# Replacing residues in a minibinder for phytanoyl-CoA dioxygenase

The target is phytanoyl-CoA dioxygenase from Alphaproteobacteria.

Target sequence: MIEISKIVKEFERDGRVWLRNAIPSNELKNFKELSSLDGRPGARIPGNSPLYRAIEAASFNKVIRTAWSGMRPIRLISFDKNADANWGVPWHQDRVITVKDRVEMSGYSNWSRKSGTWHCEPPAKFLGSMLFVRVHLDRNTAESGAMEIALGSHREGKVPAGSAASTAACYEAELTAAEPGDVLVLAMLTLHRSLPAEFEIDRHVLRVDYSPFQLPEPLEWASETIKAR

Starting binder: MTKKEQVKEIYDVLKNGTKEEAIEFVRSPKYQLILELFDYFVMKGLISEKAEMAFDELTDGEPDPNVSDEYILEFIKVLIKAFKEVLEN

Predicted starting complex, target first:
């Protein structure tokens, strides 16, 4: 598996790997339809959505599962920023997961409820094992506010939030320009930022978070459905 | 004090205070109240989906207020927009 070992090596080095042109056009059309926002800037995708099954059947998902055994999609977010919904996010790491219920448990902190869904910050080692995947349904450019990433910054582990920008400055930044059908696989702790778009264009992106681990009981991923027994 | 009255007090600090005063307010224990009021009014349908999505992205990145001034200022812009929507119905 020369291709897989190259993917894993690039990811370990950079905290990201590109799967360019990884989505056949029929799958891309299906993803757009299943993740349609009807003019909304974004939506959290519920765990019973057919989009989860579409992702699990997708060619890019097979590559991810071959490269990292045990990876499962555990959160999907569809979003499409435009000029009216155009905000920036400074340099940061993504630090939250979504769960079905709040459970007081050691190492799980920063609890909040957003749109009826519980969010918390898990232990750093948990975040260090997770993937943050962007499925580009539209073109993303510098002018449309494509995300920037700090290559190799995932090796810092969790950094103090006040130090995110100064830490990112120590690494080569990459503008993650993308064509429709490009898939970006990030280590969860890769430092990144986004700038506001310069003009109105659609830039539909589907975010897929992966975890190789089950949460410790009684915690459950918000997306998890009841298993048949 | 009603939840709208609480939003009005917060809005006035964030909108009419200095940048330094607004940042200090967000870093204070009032941060938890901000989170609770935001979720309450999202659930009431009084905050636009645009403001909700911006809030979610910022708080998914950094879940507590011990962040850079730049980060807090972006958060304040979102809060001002969202709480204005609440106050204007």
């Amino acid at each position: 598996m020369i291709e897989i070992s190259k993917i894993v090596k690039e990811f370990e080095r950079d905290g990201r790997v590109w799967l360019r042109n990884a989505i056949p056009s029929n799958e891309l059309k299906n993803f757009k339809e299943l993740s349609s926002l009807d003019g909304r800037p974004g939506a959290r995708i519920p765990g019973n959505s057919p989009l989860y099954r579409a992702i699990e059947a997708a060619s890019f998902n097979k590559v991810i599962r071959t490269a990292w055994s045990g990876m499962r999609p555990i959160r999907l977010i569809s979003f499409d920023k435009n000029a009216d919904a155009n905000w920036g996010v400074p340099w940061h790491q993504d630090r939250v997961i979504t769960v079905k219920d709040r459970v007081e448990m050691s190492g799980y902190s920063n609890w909040s409820r957003k749109s009826g869904t519980w969010h918390c910050e898990p232990p750093a080692k948990f975040l260090g094992s997770m993937l943050f995947v962007r499925v580009h349904l539209d073109r993303n450019t510098a002018e449309s506010g494509a995300m920037e990433i700090a290559l190799g910054s995932h090796r810092e582990g969790k950094v103090p939030a006040g130090s995110a920008a100064s830490t990112a400055a120590c690494y080569e930044a990459e503008l993650t320009a993308a064509e429709p059908g490009d898939v970006l696989v990030l280590a969860m702790l890769t430092l990144h930022r986004s700038l506001p778009a310069e003009f109105e264009i659609d830039r539909h992106v589907l975010r897929v978070d992966y975890s190789p681990f089950q949460l410790p009981e009684p915690l459950e991923w918000a997306s998890e459905t009841i298993k048949a027994r | 004090m009603t939840k709208k009255e609480q939003v009005k007090e917060i809005y006035d600090v964030l909108k009419n205070g200095t940048k330094e005063e607004a940042i200090e307010f967000v870093r204070s224990p009032k941060y938890q109240l901000i989170l609770e009021l935001f979720d309450y009014f999202v659930m009431k349908g009084l905050i636009s989906e645009k403001a909700e999505m911006a809030f979610d992205e910022l708080t998914d990145g950094e879940p507590d207020p011990n962040v850079s001034d730049e980060y807090i200022l972006e958060f304040i812009k979102v809060l001002i927009k969202a709480f204005k929507e609440v106050l204007e119905n």

Nothing here is measured in a lab: every structure is computed, and every outcome is a model's judgment of the interface.

## Q32K and V67G

Which binds more strongly, the Q32K/V67G design or the starting binder, our initial reference?

Prediction: The new design appears stronger.

Binder position 32 has no steady target contact before or after. In the binder's loop, glycine only grazes target A161 and G162, where valine rested against A161. Elsewhere, binder D39 gains a salt bridge to target R113, while binder E62 loses one to R95. A more flexible loop may help, but neither replacement is tested alone. Both enter the reference.

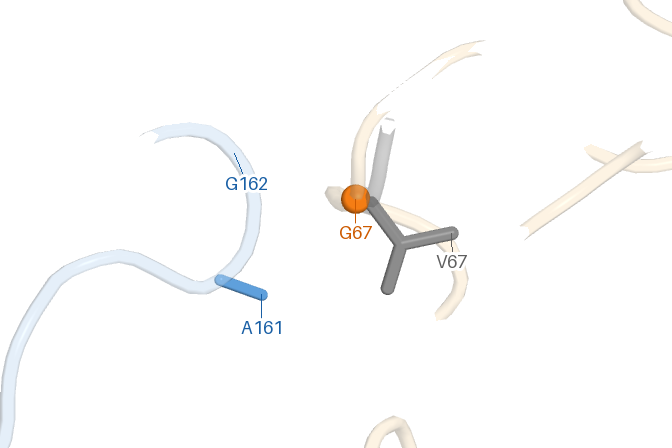
V67G beside target A161 and G162, with the old side chain gray, the new residue orange and the target residues blue. The close-ups each come from a single predicted structure, whose polar contacts are dashed; a bond that most other predictions lack is treated as absent in the text.

## D39N and P63A

Is the D39N/P63A design a weaker or stronger partner?

Prediction: Weaker, it appears.

Binder N39 keeps the hydrogen bonds to the target backbone at S115 and G116 but, being neutral, loses the R113 salt bridge. Binder A63 gives up proline's contacts with target R95, V96 and N110. Either loss could matter, and the reference stands.

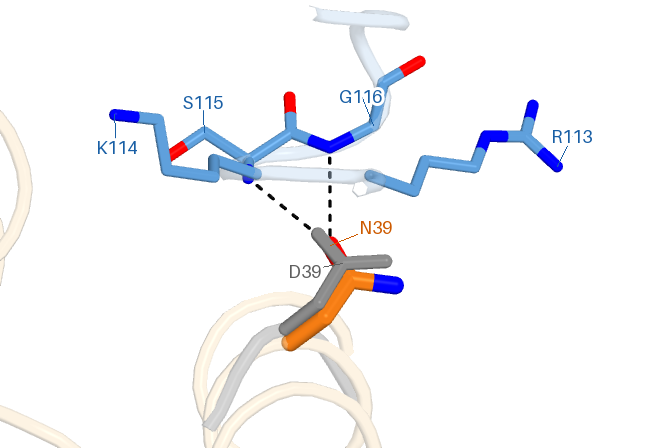
D39N with target R113, K114, S115 and G116.

## E49D and D60R

Is E49D with D60R better, worse or a tie?

Prediction: A tie.

The shorter binder D49 touches target P41 but no longer R40. Binder R60 forfeits salt bridges to target R75 and K114 and sits near positive R75 and R207. New salt bridges may compensate: R60 pairs with target D94, and binder D56 with K114. Neither replacement is kept.

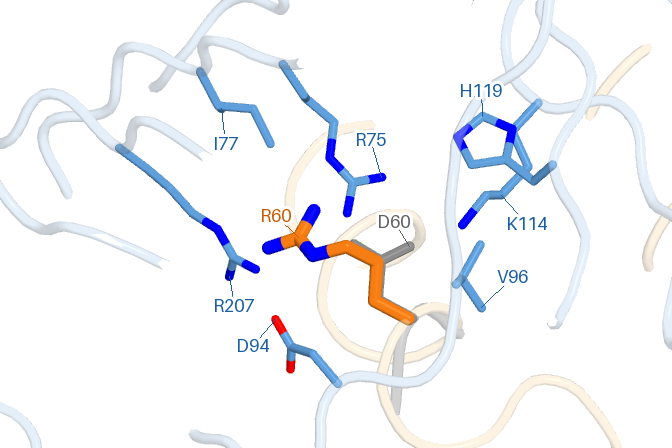
D60R among target residues including R75, D94, K114 and R207.

## D39N and E49L

True or false: D39N with E49L costs some binding.

Prediction: True, and the loss is large.

Binder N39 retains only its hydrogen bond to target S115, while binder L49 leaves target R40 and P41 for G42. Binder M53 also loses touch with target W87. Removing acids near two target arginines may be the problem, although the effects cannot be separated. The reference stays.

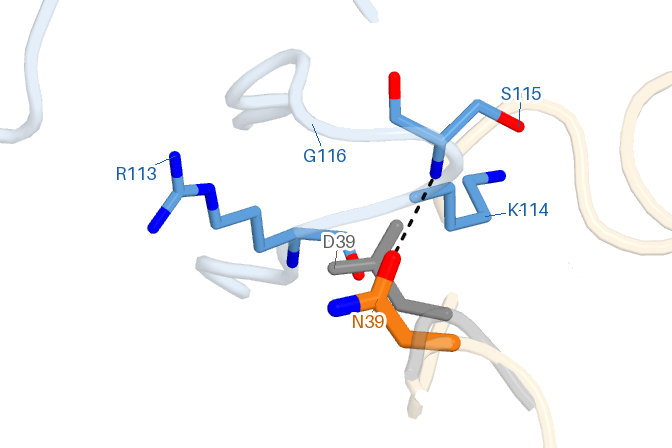
D39N alongside target R113 through G116.

## D64E and E74P

What do D64E and E74P do to the strength of the complex?

Prediction: They weaken it.

The contacts offer little explanation, since binder positions 64 and 74 still touch target N110 and P90, respectively. Position 74 lies in helix 5, however, which proline may distort because it cannot donate a backbone hydrogen bond. Both are discarded.

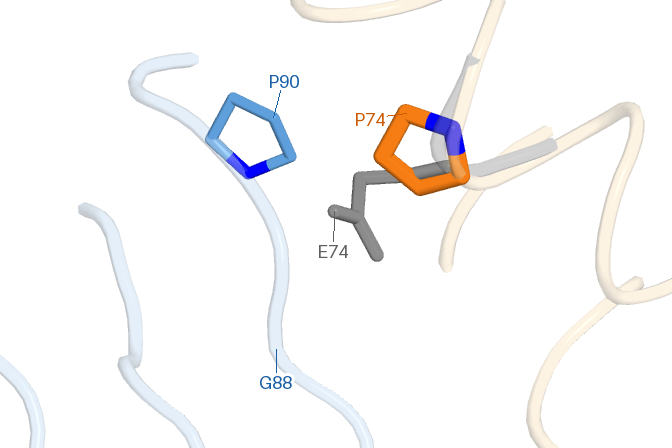
E74P near target G88 and P90.

## M53L and T59D

Would you keep or drop the M53L/T59D design?

Prediction: Drop it; binding suffers greatly.

In binder helix 4, branched L53 keeps target G42 and W87 and adds P41, but loses methionine's contact with F79. Binder D59 turns a hydrogen bond to target K114 into a salt bridge. Meanwhile, binder D39 loses its bridge to R113, and binder D56 its backbone hydrogen bond with K114. New charge pairs apparently cannot make up for the altered fit.

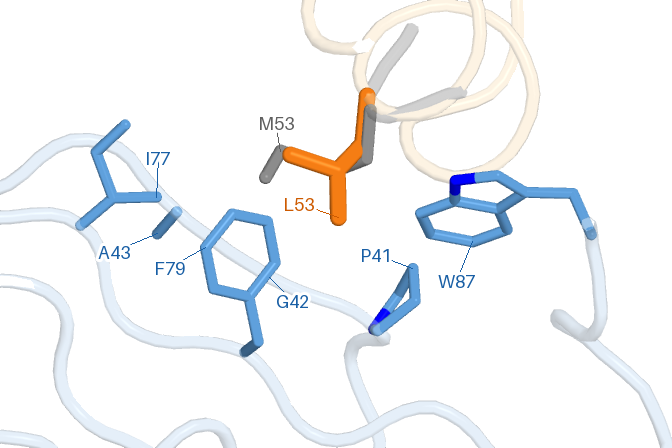
M53L with target residues including P41, G42, F79 and W87.

## E49S and L58F

Rank E49S with L58F against the reference: which binds more strongly?

Prediction: The new design appears stronger.

Binder F58, in helix 4, reaches both target V89 and P90, where leucine met only V89. Binder S49 keeps target P41 and releases R40. The aromatic ring plausibly covers the nonpolar patch more fully, though serine may contribute too. This becomes the reference.

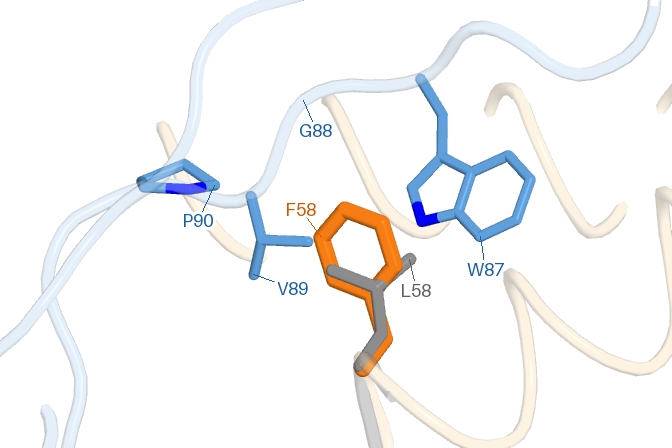
L58F beside target W87, G88, V89 and P90.

## E62R and S68A

Do E62R and S68A make a weaker or stronger partner?

Prediction: Weaker, apparently.

In the binder's loop, R62 loses glutamate's contact with target A161, while A68 settles against target G162. Binder D64 also slips away from target N110. The charge reversal may unsettle the loop, but the cause is uncertain. Neither is carried forward.

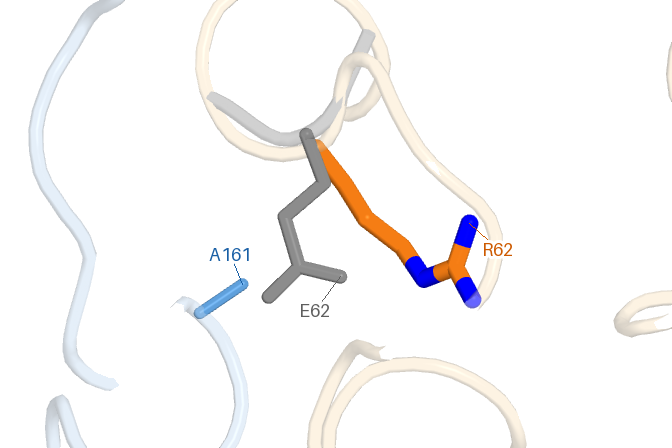
E62R near target A161.

## M43F and E57Y

Which tag fits M43F with E57Y: better, worse or tie?

Prediction: Worse, by a wide margin.

Binder E57 forms a salt bridge with target K81 and a hydrogen bond with W87. Tyrosine loses both, instead lying against target F79 and W87. Binder F43 loses contact with target S115. Aromatic bulk seems a poor substitute for those polar bonds, though F43 may share the blame. The reference holds.

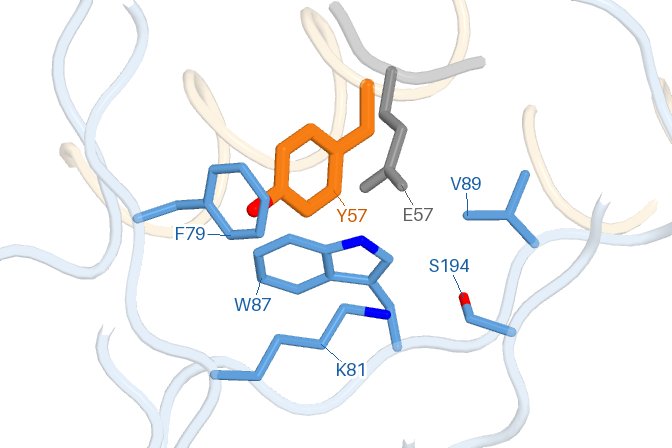
E57Y among target F79, K81, W87, V89 and S194.

## D64N and E74Y

True or false: D64N with E74Y weakens binding.

Prediction: True, much binding is lost.

Binder N64 loses aspartate's hydrogen bond to target N110, and neighboring binder P63 loses target R95 and E121. Binder Y74 keeps target P90 and adds G88. A loosened loop may outweigh any relief from removing a negative charge near E121. Both are dropped.

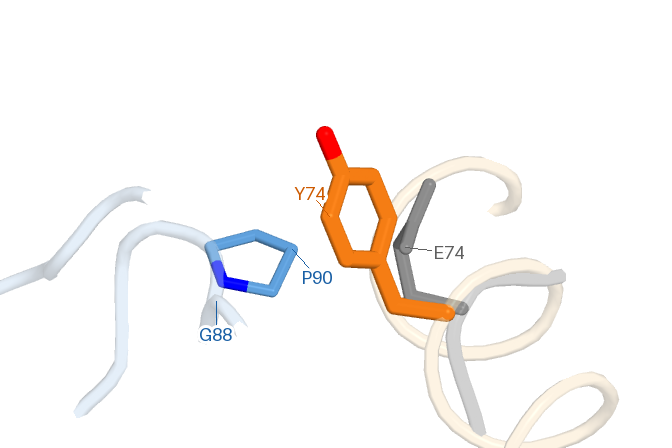
E74Y beside target G88 and P90.

## M43Q and E62M

How do M43Q and E62M affect the strength of the complex?

Prediction: They strengthen it.

Binder Q43, in helix 3, merely brushes target R113 and G116, where methionine rested on S115. Binder M62 loses target A161 and finds no steady partner. These contacts do not explain the gain. Both replacements join the reference.

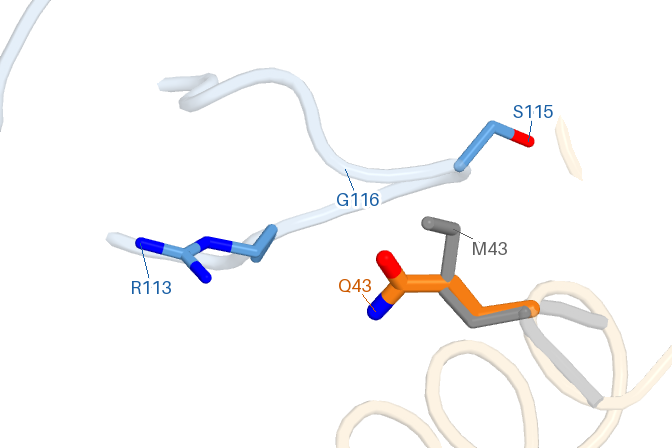
M43Q with target R113, S115 and G116.

## E52P and G61Y

Would you keep or drop E52P with G61Y?

Prediction: Drop it; binding suffers.

Binder Y61 reaches much further than glycine, contacting target H92, Q93, R95, A161 and A164 and hydrogen bonding to the V159 backbone. But binder P52 loses a hydrogen bond to target S115, and binder D39 and V42 lose contacts along that same stretch. Proline may disturb helix 4 enough to outweigh the added surface.

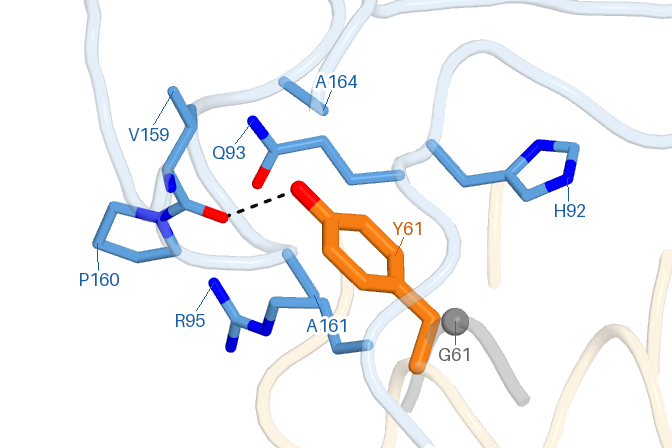
G61Y among target residues including H92, Q93, R95 and V159.

## E57N and P63K

Which binds more strongly, the E57N/P63K design or the reference?

Prediction: The reference, by far, so it stays.

Short, neutral binder N57 loses the bonds to target K81 and W87. Binder K63 gains a hydrogen bond to the target R95 backbone but gives up V96 and N110. Losing either glutamate's reach and charge or proline's rigidity could be responsible.

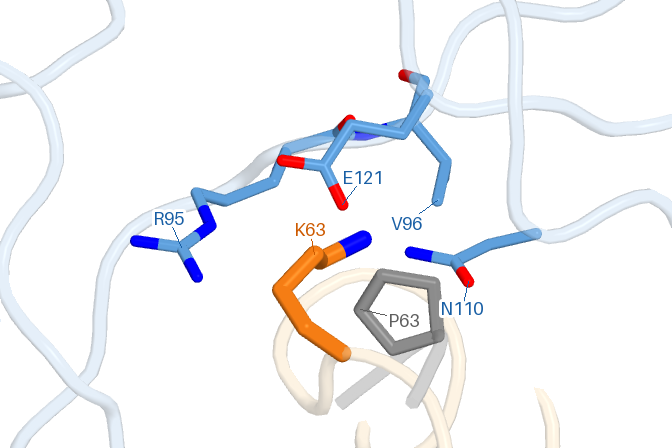
P63K with target R95, V96, N110 and E121.

## E57T and N66I

Is the E57T/N66I design a weaker or stronger partner?

Prediction: Weaker, it seems.

Binder T57 still touches target V89 but bonds to neither K81 nor W87. In the loop, binder I66 loses a backbone hydrogen bond with target G162. The result again suggests that E57 matters, without isolating it. The reference is unchanged.

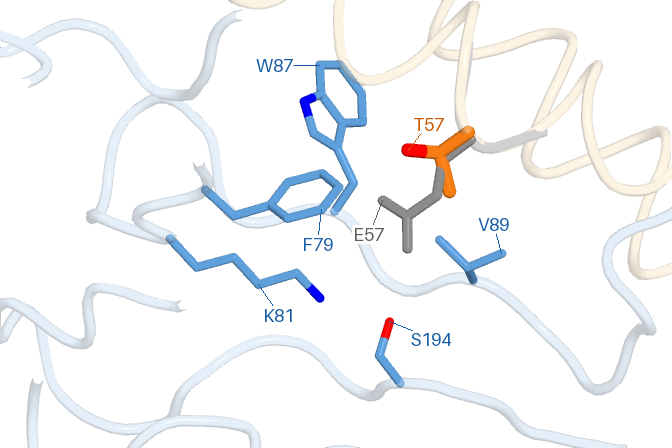
E57T among target F79, K81, W87, V89 and S194.

## M53I and F58Y

Better, worse or tie: how does M53I with F58Y fare?

Prediction: A tie.

Binder I53 keeps target G42 and F79 but loses W87. Binder Y58 preserves the ring's contacts with target V89 and P90 and adds a hydrogen bond to the G88 backbone. The changes may cancel, or both may matter little. Neither is adopted.

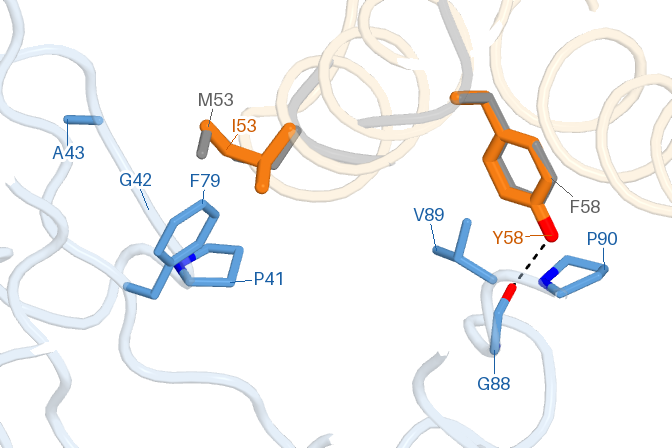
M53I and F58Y with target residues including G42, F79, G88, V89 and P90.

## The final design

The best design carries Q32K, M43Q, E49S, L58F, E62M and V67G. It is predicted to bind far better than the start, with a confidently modelled interface.

Final sequence: MTKKEQVKEIYDVLKNGTKEEAIEFVRSPKYKLILELFDYFVQKGLISSKAEMAFDEFTDGMPDPNGSDEYILEFIKVLIKAFKEVLEN

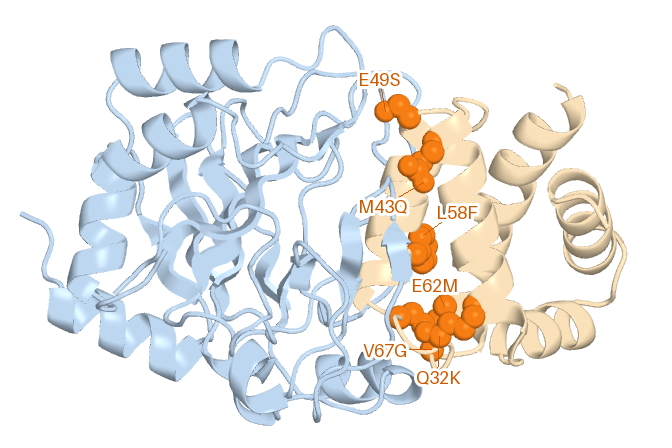
The final complex, with the target pale blue, the binder pale orange and side chains that differ from the start as orange spheres.

## What this target wants from a binder

Because the replacements come in pairs, lessons about single positions are inferences. The predictions favor an interface centered on binder helix 4, with glutamate at 57 reaching target K81 and W87, and an aromatic ring at 58 covering target V89 and P90. Binder position 53 seems to suit a nonpolar side chain that reaches target F79. Binder D60 pairs with target R75 and K114, although a design with arginine there ties.

Around that core, the predictions favor binder D39 against target R113 through G116, and binder P63 and D64 near target N110. The best design has small residues at binder positions 49 and 67 and neutral ones at 43 and 62.

The predictions discourage proline at helical binder positions 52 and 74, and removing the acids at 39 and 57. Extra contacts alone are no guarantee: designs that gain them while shedding established polar bonds often fare worse.